# Editing a nanobody against an HPt domain

The nanobody covered a largely helical surface on an HPt domain-containing protein from Mongoliitalea, where leucine and phenylalanine side chains lay beside an acidic loop. All structures were models, and computation alone decided whether an edit strengthened binding, weakened it or left it unchanged.

Target sequence: MPINLNIIDVLAEGDIEFKNELVTALYNSLNEFKERYILGAREHDMAAIQEIRHKVKPSLSLFEMHELTRIVYEGKAILEENGFSPEFRDHLILFRQQVDQAIAYIKPLVEA

Starting nanobody: QVQLQESGGGLVQPGGSLRLSCAASGLISDKKFRSWYRQAPGKERELVATTGRSGISAQYADSVKGRFTISRDNAKNTVSLQMNSLKPEDTAVYYCNLGDLFGGKLEEYWGQGTQVTVSS

Predicted structure:
């Protein structure tokens, strides 16, 4: 599973409002991650990618988002070794697939 | 501005115990959770323990279950990590983290870290 939803229940301890706010916050964070990562890649802005990666890492860890975490660290290594290369472009395809999967997974839990 | 201050790190022999503490100050909402992370040399920062807004429920990394206990004192706005049966593998810089929910956004705050060294 792309996100360990049990952590949300541990943190909320039955408080529905807290749970809804946490789910919304994670959804917003993943969308921001996707947008800023892809924009940084398009503009060849390594600092922007590093900044958004740093911001999202605690959420990736807290919610045990192992596959997205692996892909993010692989992208870091590619960027540091080869820059904005064809290999990094291939990484972006996989990154988009995985971040979209995580967003789709949590989206049904977001209050409309 | 939220500020976090860790204390309690140090050098200890295998099998020993340490208690880390983290005080928080500044303007924060009542919708917050507290965590401890650690980073060993050459490794990525990993989650060790987290506890929810009331402090009753907790989640632990598998590597520390049964040995570490997270607790919080909301009156003193502190979170602690009791570390028992310490192993050399627990050697790391330990960071406290405060997750604050405000307006549907998660804001996270970090301490500067405290070194824990477990060696004979």
């Amino acid at each position: 599973m792309p996100i360990n939803l049990n952590i949300i229940d541990v943190l909320a301890e039955g408080d529905i409002e807290f749970k809804n706010e946490l789910v919304t916050a994670l959804y917003n964070s993943l969308n921001e991650f996707k947008e800023r990562y892809i924009l940084g890649a398009r503009e060849h802005d390594m600092a922007a990618i590093q900044e958004i990666r740093h911001k999202v890492k605690p959420s990736l860890s807290l919610f045990e988002m192992h596959e997205l975490t692996r892909i993010v660290y692989e992208g870091k290594a590619i960027l540091e070794e080869n820059g904005f290369s064809p290999e990094f472009r291939d990484h972006l395809i996989l990154f988009r697939q995985q971040v979209d999967q995580a967003i789709a997974y949590i989206k049904p839990l977001v209050e409309a | 501005q939220v500020q976090l201050q860790e204390s309690g790190g140090g050098l200890v022999q295998p099998g020993g115990s340490l208690r880390l503490s983290c005080a928080a100050s500044g303007l924060i909402s009542d919708k917050k959770f507290r965590s401890w992370y650690r980073q060993a040399p050459g490794k990525e920062r990993e989650l060790v323990a987290t506890t929810g807004r009331s402090g009753i429920s907790a989640q632990y990394a598998d590597s520390v279950k049964g040995r570490f206990t997270i607790s919080r004192d909301n009156a003193k706005n502190t979170v602690s990590l009791q570390m028992n049966s310490l192993k050399p593998e627990d050697t790391a810089v330990y960071y406290c983290n405060l997750g604050d929910l405000f307006g549907g956004k998660l804001e996270e705050y970090w301490g500067q870290g405290t070194q824990v060294t477990v060696s004979s």

Residues were numbered sequentially along each chain, without an antibody numbering scheme. Each mutant was made from the best nanobody so far, called the parent sequence, and compared with it.

## 1. K105L

Binder K105, in CDR3, only grazed target A25. Replacing it with leucine caused a large decrease in predicted affinity. No reliable pose emerged, and so slight an original contact did not explain the loss.

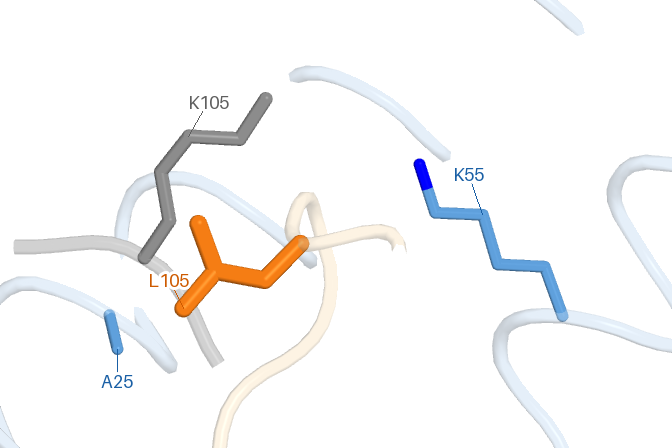
K105L near target A25 and K55, overlaid on the parent's pose, with the old side chain gray, the new one orange and target residues blue. Here and below, any dashes link polar atoms that lie close in one sampled model; the text goes by what most predictions agree on, which may be fewer bonds.

## 2. G52F/I56H

In CDR2, binder G52 brushed target V10, L11 and E13, while the backbone of binder I56 hydrogen-bonded to E13. Predicted affinity fell steeply, and the mutant could not be placed with confidence. A ring may have crowded the glycine's site, although the histidine could also have contributed.

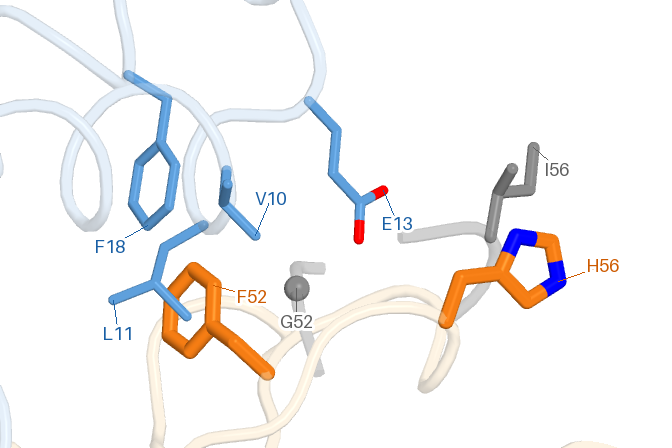
G52F/I56H beside target V10, L11, E13 and F18.

## 3. K31R/F33D/R53Q/S57Y

In CDR1, binder K31 formed salt bridges with target E17 and E21, and binder F33 rested on target L11 and L62. In CDR2, R53 paired with target D15, and S57 touched target V10 and E13. Together these edits greatly decreased predicted affinity and left the pose uncertain. An aspartate among leucines was a plausible cause, but no edit was isolated.

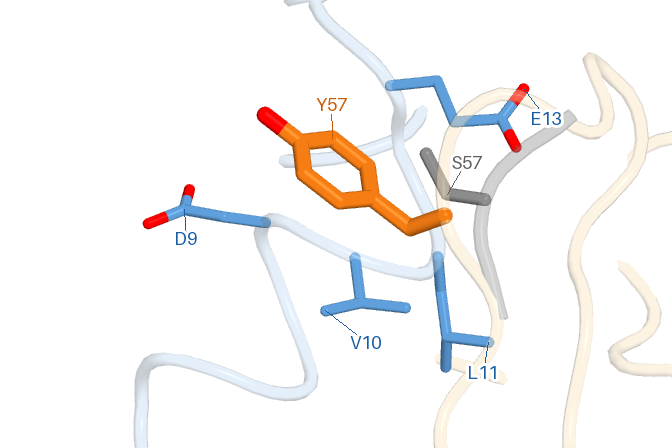
S57Y overlaid on the parent's pose near target D9, V10, L11 and E13.

## 4. S57A

Binder S57 lay against target V10 and E13 and hydrogen-bonded to E13 through its backbone. With alanine, predicted affinity decreased. The V10 contact survived and binder F33 gained target L22, but position 57 lost its hold on E13. Because the missing bond involved the backbone, the loop had probably settled differently.

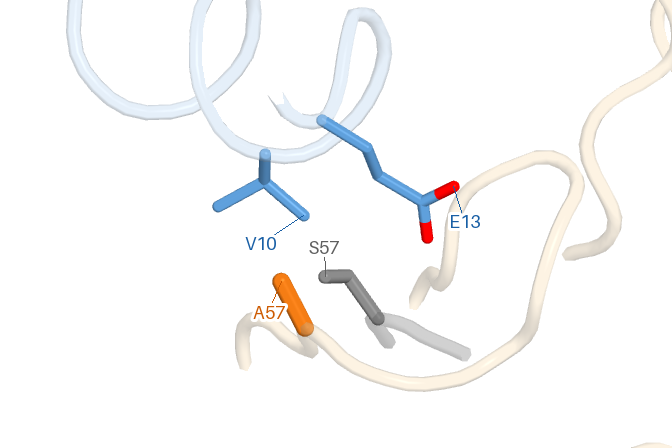
S57A beside target V10 and E13.

## 5. F33K

The ring of binder F33 sat against target L11 and L62. Lysine here brought a sharp drop in predicted affinity, with no dependable pose. Burying a charge among leucines would cost it its water without supplying a partner, which likely accounted for the result.

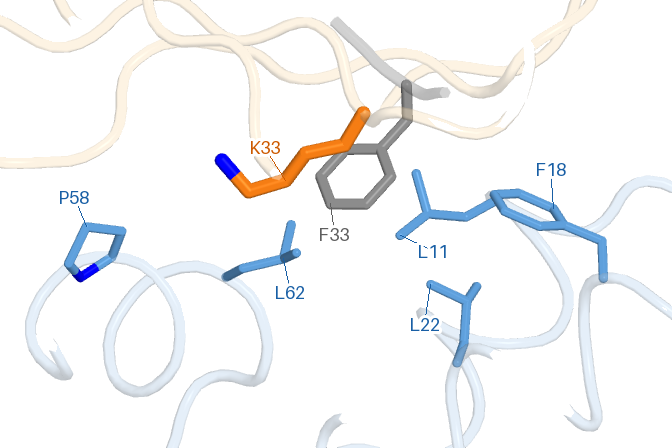
F33K with target L11, F18, L22, P58 and L62.

## 6. L101K

Binder L101, in CDR3, contacted target F18, E21 and L22. Predicted affinity was far lower for the lysine mutant, whose placement was uncertain. Although target E21 offered an opposite charge, the site apparently needed nonpolar contact more.

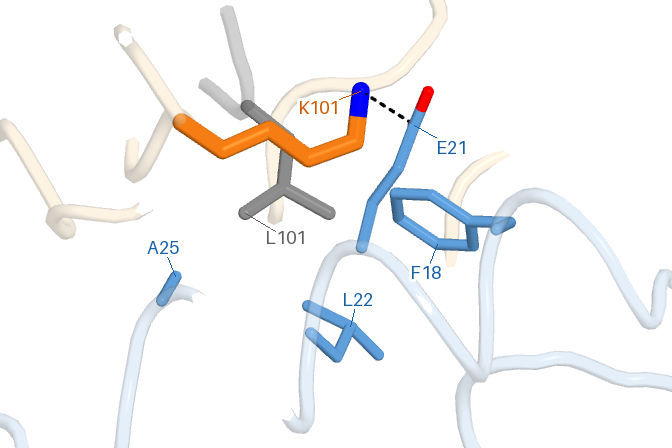
L101K near target F18, E21, L22 and A25.

## 7. R53I

Binder R53 formed a salt bridge with target D15 and leaned on target F18. Isoleucine increased predicted affinity, and R53I entered the parent sequence. The new residue nestled against target A12, D15 and F18, and its backbone hydrogen-bonded to that of target L11. A compact hydrophobic group probably seated the loop more closely, outweighing the lost salt bridge.

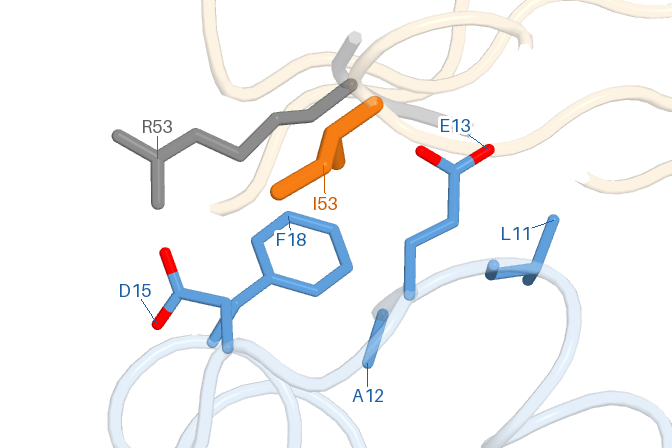
R53I among target L11, A12, E13, D15 and F18.

## 8. G104F/L106Q

Both binder residues made only glancing contacts from CDR3, G104 with target A25 and N28, and L106 with target A25 and S59. The pair produced a large decrease in predicted affinity. The pose shifted and neither new residue held a steady contact, while binder I53 lost target A12 and binder L101 lost target F18 and E21. Added bulk or added polarity could have displaced the loop.

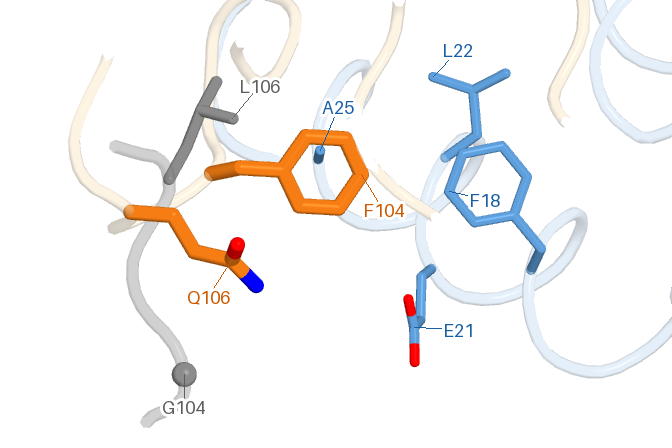
G104F/L106Q near target F18, E21, L22 and A25, with the parent overlaid on the new pose.

## 9. F33Y/S54R

Binder F33 lay on target L11 and L62, and binder S54, in CDR2, hydrogen-bonded to target E13. Predicted affinity rose, so both edits were kept. Y33 preserved the leucine contacts, while R54 still bonded to E13 and added a salt bridge with target D15. A positive charge plausibly suited this acidic loop, though the pair alone could not assign credit.

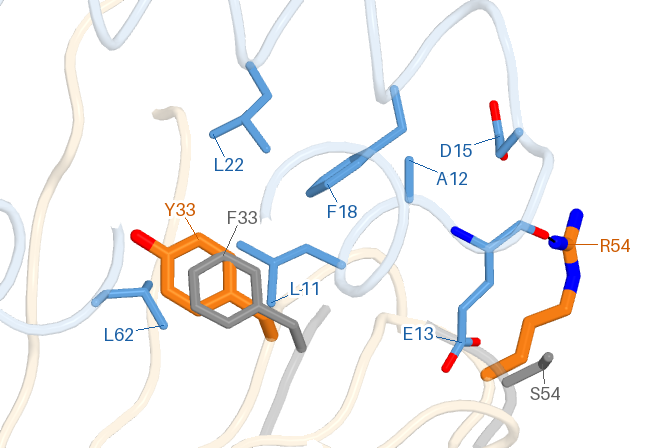
F33Y/S54R with target L11, A12, E13, D15, F18, L22 and L62.

## 10. R54S

This edit restored serine where binder R54 engaged target E13 and D15, leaving binder Y33 in place. Predicted affinity decreased. Serine still bonded to E13, but the D15 salt bridge disappeared, as did a distant bond from binder G104 to target N28. Arginine therefore contributed in its own right, probably through charge and reach.

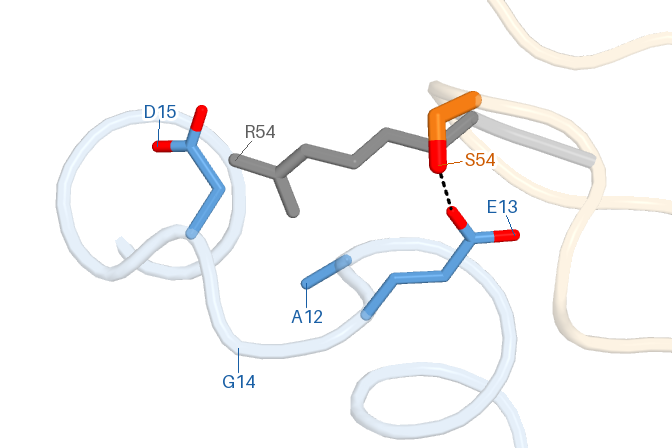
R54S beside target A12, E13, G14 and D15.

## 11. I53S/L101P

Binder I53 touched target A12, D15 and F18, and binder L101 touched target F18, E21 and L22. A steep decrease in predicted affinity followed. S53 made backbone bonds to target L11 and E13 but lost the packing, P101 retained only L22, and binder G104 lost its bond to target N28. Both positions had let go of target F18, a likely shared cause.

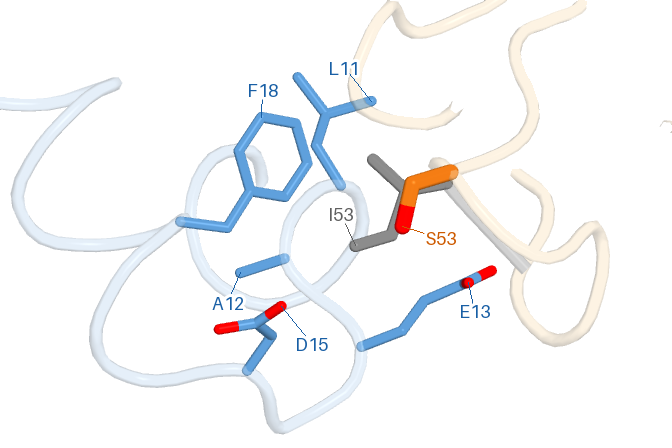
I53S near target L11, A12, E13, D15 and F18.

## 12. Y33H

Binder Y33 covered target L11 and L62. Histidine lowered predicted affinity greatly. It touched the same leucines, so the contacts alone did not explain the drop. Its smaller, more polar ring may have been a poor match for this hydrophobic patch.

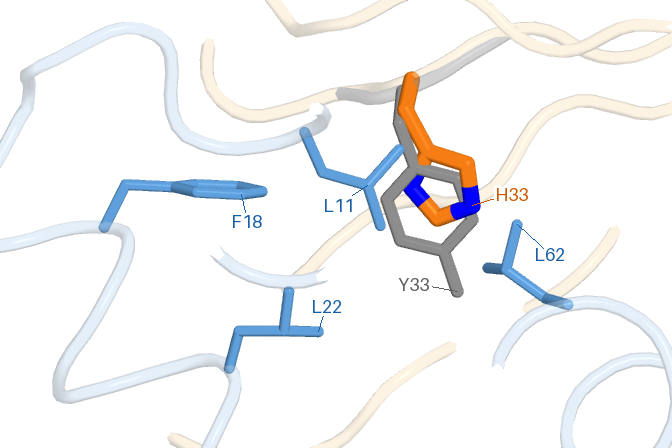
Y33H with target L11, F18, L22 and L62.

## 13. G52K/S57K

The backbones of binder G52 and S57 both hydrogen-bonded to target E13, and S57 also touched target V10. With lysines at both positions, predicted affinity plunged and no credible pose remained. Despite the acidic neighborhood, a long side chain may not have fitted at 52, though the edits were not separated.

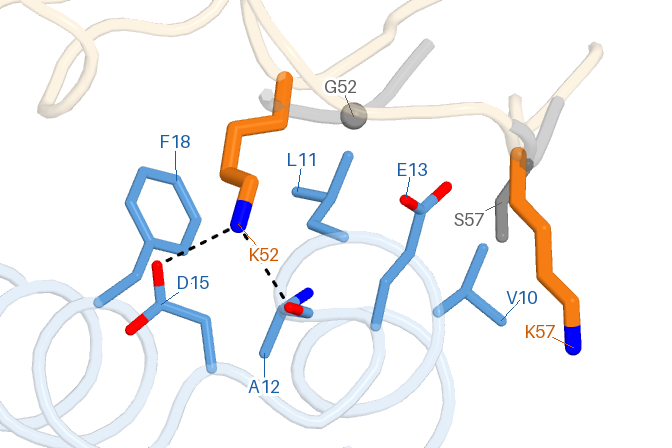
G52K/S57K near target V10, L11, A12, E13, D15 and F18.

## 14. E108Y

Binder E108, in CDR3, rested against target P58. Tyrosine gave an increase in predicted affinity and joined the parent sequence. It packed against target P58 and S59 and hydrogen-bonded to S59, while binder Y33 gained target F18. An aromatic ring with a hydroxyl likely matched the proline and serine better than a carboxylate had.

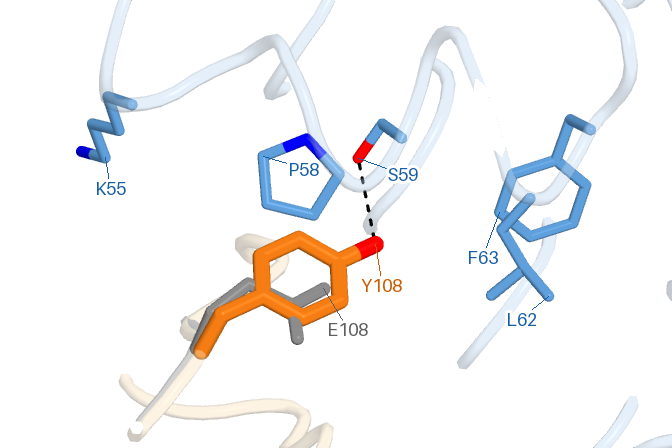
E108Y beside target K55, P58, S59, L62 and F63.

## 15. K105L

In the current parent sequence, binder K105 formed a salt bridge with target E32. Leucine left predicted affinity essentially unchanged and was not adopted. It touched target N28 and S29, perhaps offsetting the lost charge pair. The same edit had been very costly in mutant 1, so its effect depended on the surrounding sequence.

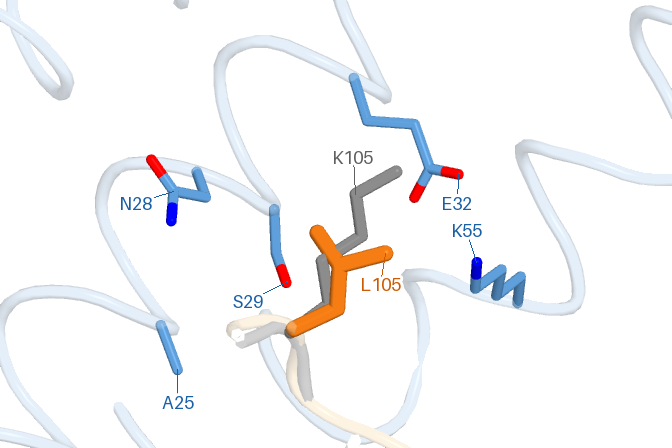
K105L near target A25, N28, S29, E32 and K55.

## 16. G52F

Binder G52, whose backbone bonded to target E13, was now edited alone. Predicted affinity decreased sharply. The ring reached target V10, L11 and E13, but the backbone bonds from binder 52 to E13 and from binder I53 to L11 were lost. Binder Y33 also lost target F18, and binder K31 traded target D15 for E21. The ring probably wedged CDR2 out of place, consistent with mutants 2 and 13.

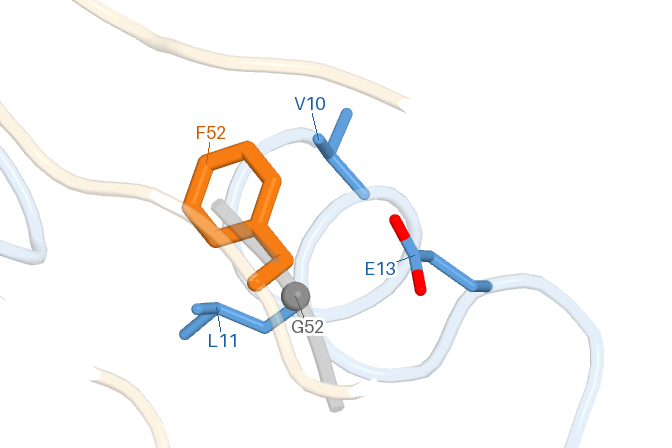
G52F against target V10, L11 and E13.

## 17. Y33W/A58T/L101V/K105L

Binder Y33 contacted target L11, F18 and L62, and binder A58, in CDR2, skimmed target V10. Binder L101 lay on target F18, E21 and L22, and binder K105 paired with target E32. Predicted affinity increased, and all four edits were carried forward.

W33 added target L22 to its contacts, V101 exchanged target E21 for A25, and L105 touched target N28. T58 remained peripheral, and binder I53 lost target D15. Fuller coverage of the hydrophobic patch may have helped, but no single edit could be credited.

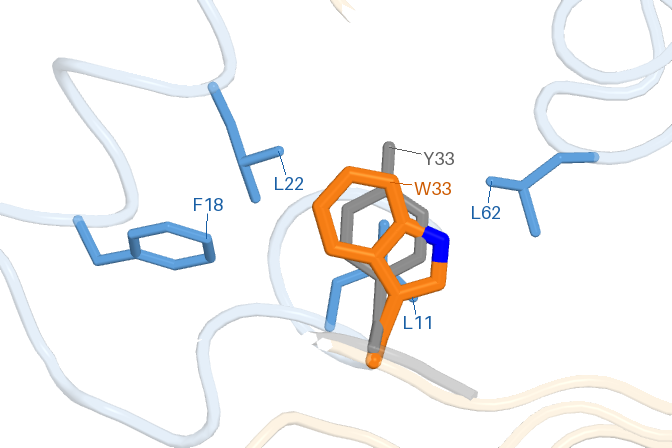
Y33W among target L11, F18, L22 and L62.

## 18. S57W

Binder S57 touched target V10 and E13, with a backbone bond to E13. Predicted affinity held about level with tryptophan, so the parent sequence kept serine. W57 preserved these interactions and also reached target D9. Read alongside S57A, this suggested that holding E13 mattered more than side-chain size.

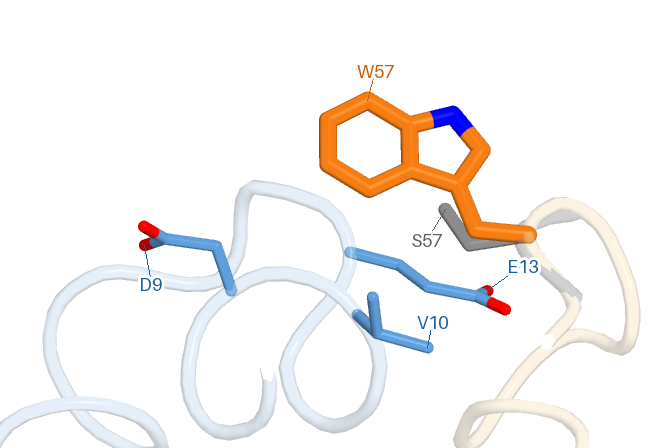
S57W beside target D9, V10 and E13.

## 19. T50I/I56L/L106Y/Y108T

In CDR2, binder T50 touched target L62, and the I56 backbone bonded to target E13. In CDR3, binder L106 lay on target A25, L26 and S29 with a backbone bond to S29, while Y108 engaged target P58 and S59. The combination greatly decreased predicted affinity.

I50 gained target L11, L56 packed against E13, and Y106 reached target L22 and F63 but lost S29. T108 made no lasting contact, and binder Y37 lost its bond to target P58. A weaker hold around P58 may have outweighed the gains, although no edit was isolated.

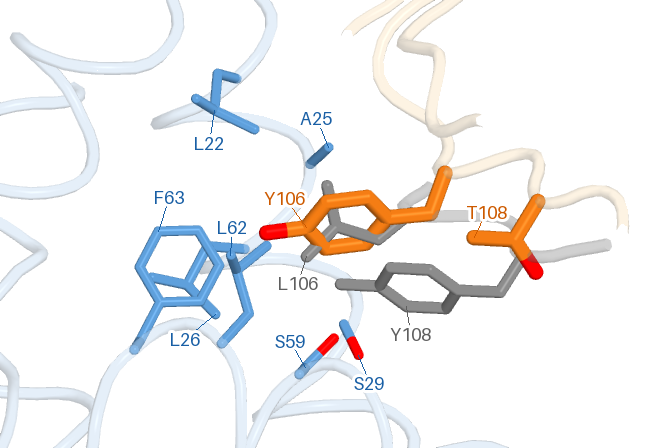
L106Y/Y108T near target L22, A25, L26, S29, S59, L62 and F63.

## The resulting design

Mutant 17 was the best overall, carrying F33W/R53I/S54R/A58T/L101V/K105L/E108Y relative to the start. Its predicted affinity was far higher than the starting nanobody's, and its interface was modelled with confidence.

Final nanobody: QVQLQESGGGLVQPGGSLRLSCAASGLISDKKWRSWYRQAPGKERELVATTGIRGISTQYADSVKGRFTISRDNAKNTVSLQMNSLKPEDTAVYYCNLGDVFGGLLEYYWGQGTQVTVSS

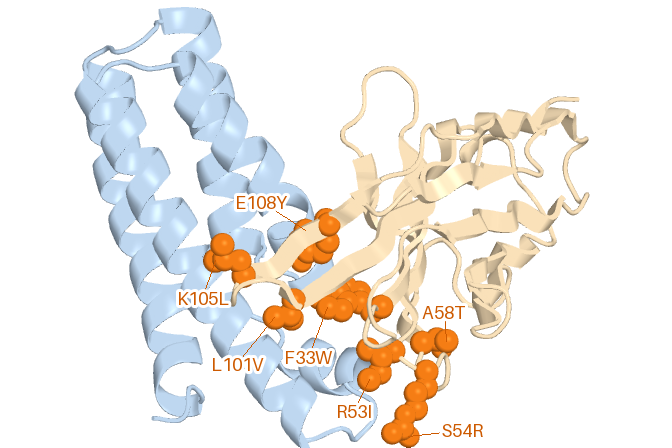
The final complex, with the target pale blue, the binder pale orange and side chains that differ from the start as orange spheres.

## What the predictions favored

The predictions favored hydrophobic coverage of target L11, F18, L22 and L62. This came from a large aromatic residue at binder position 33, isoleucine at 53, and leucine or valine at 101. Lysine at 33 or 101 and histidine at 33 were strongly disfavored.

At the acidic loop, the models favored a close-fitting CDR2 whose backbone bonded to target E13, with glycine at 52 and arginine at 54. Binder position 57 accepted serine or tryptophan, both of which preserved that bond.

Around target P58 and S59, tyrosine was preferred at binder 108, alongside contacts from framework Y37 and W110. Binder G104 and L106 bonded to target N28 and S29, and framework E44 paired with target K57 and K76, although none was tested alone. Above all, the predictions argued against charge in the hydrophobic patch and against bulk at binder 52, where new contacts came at the expense of backbone hydrogen bonds.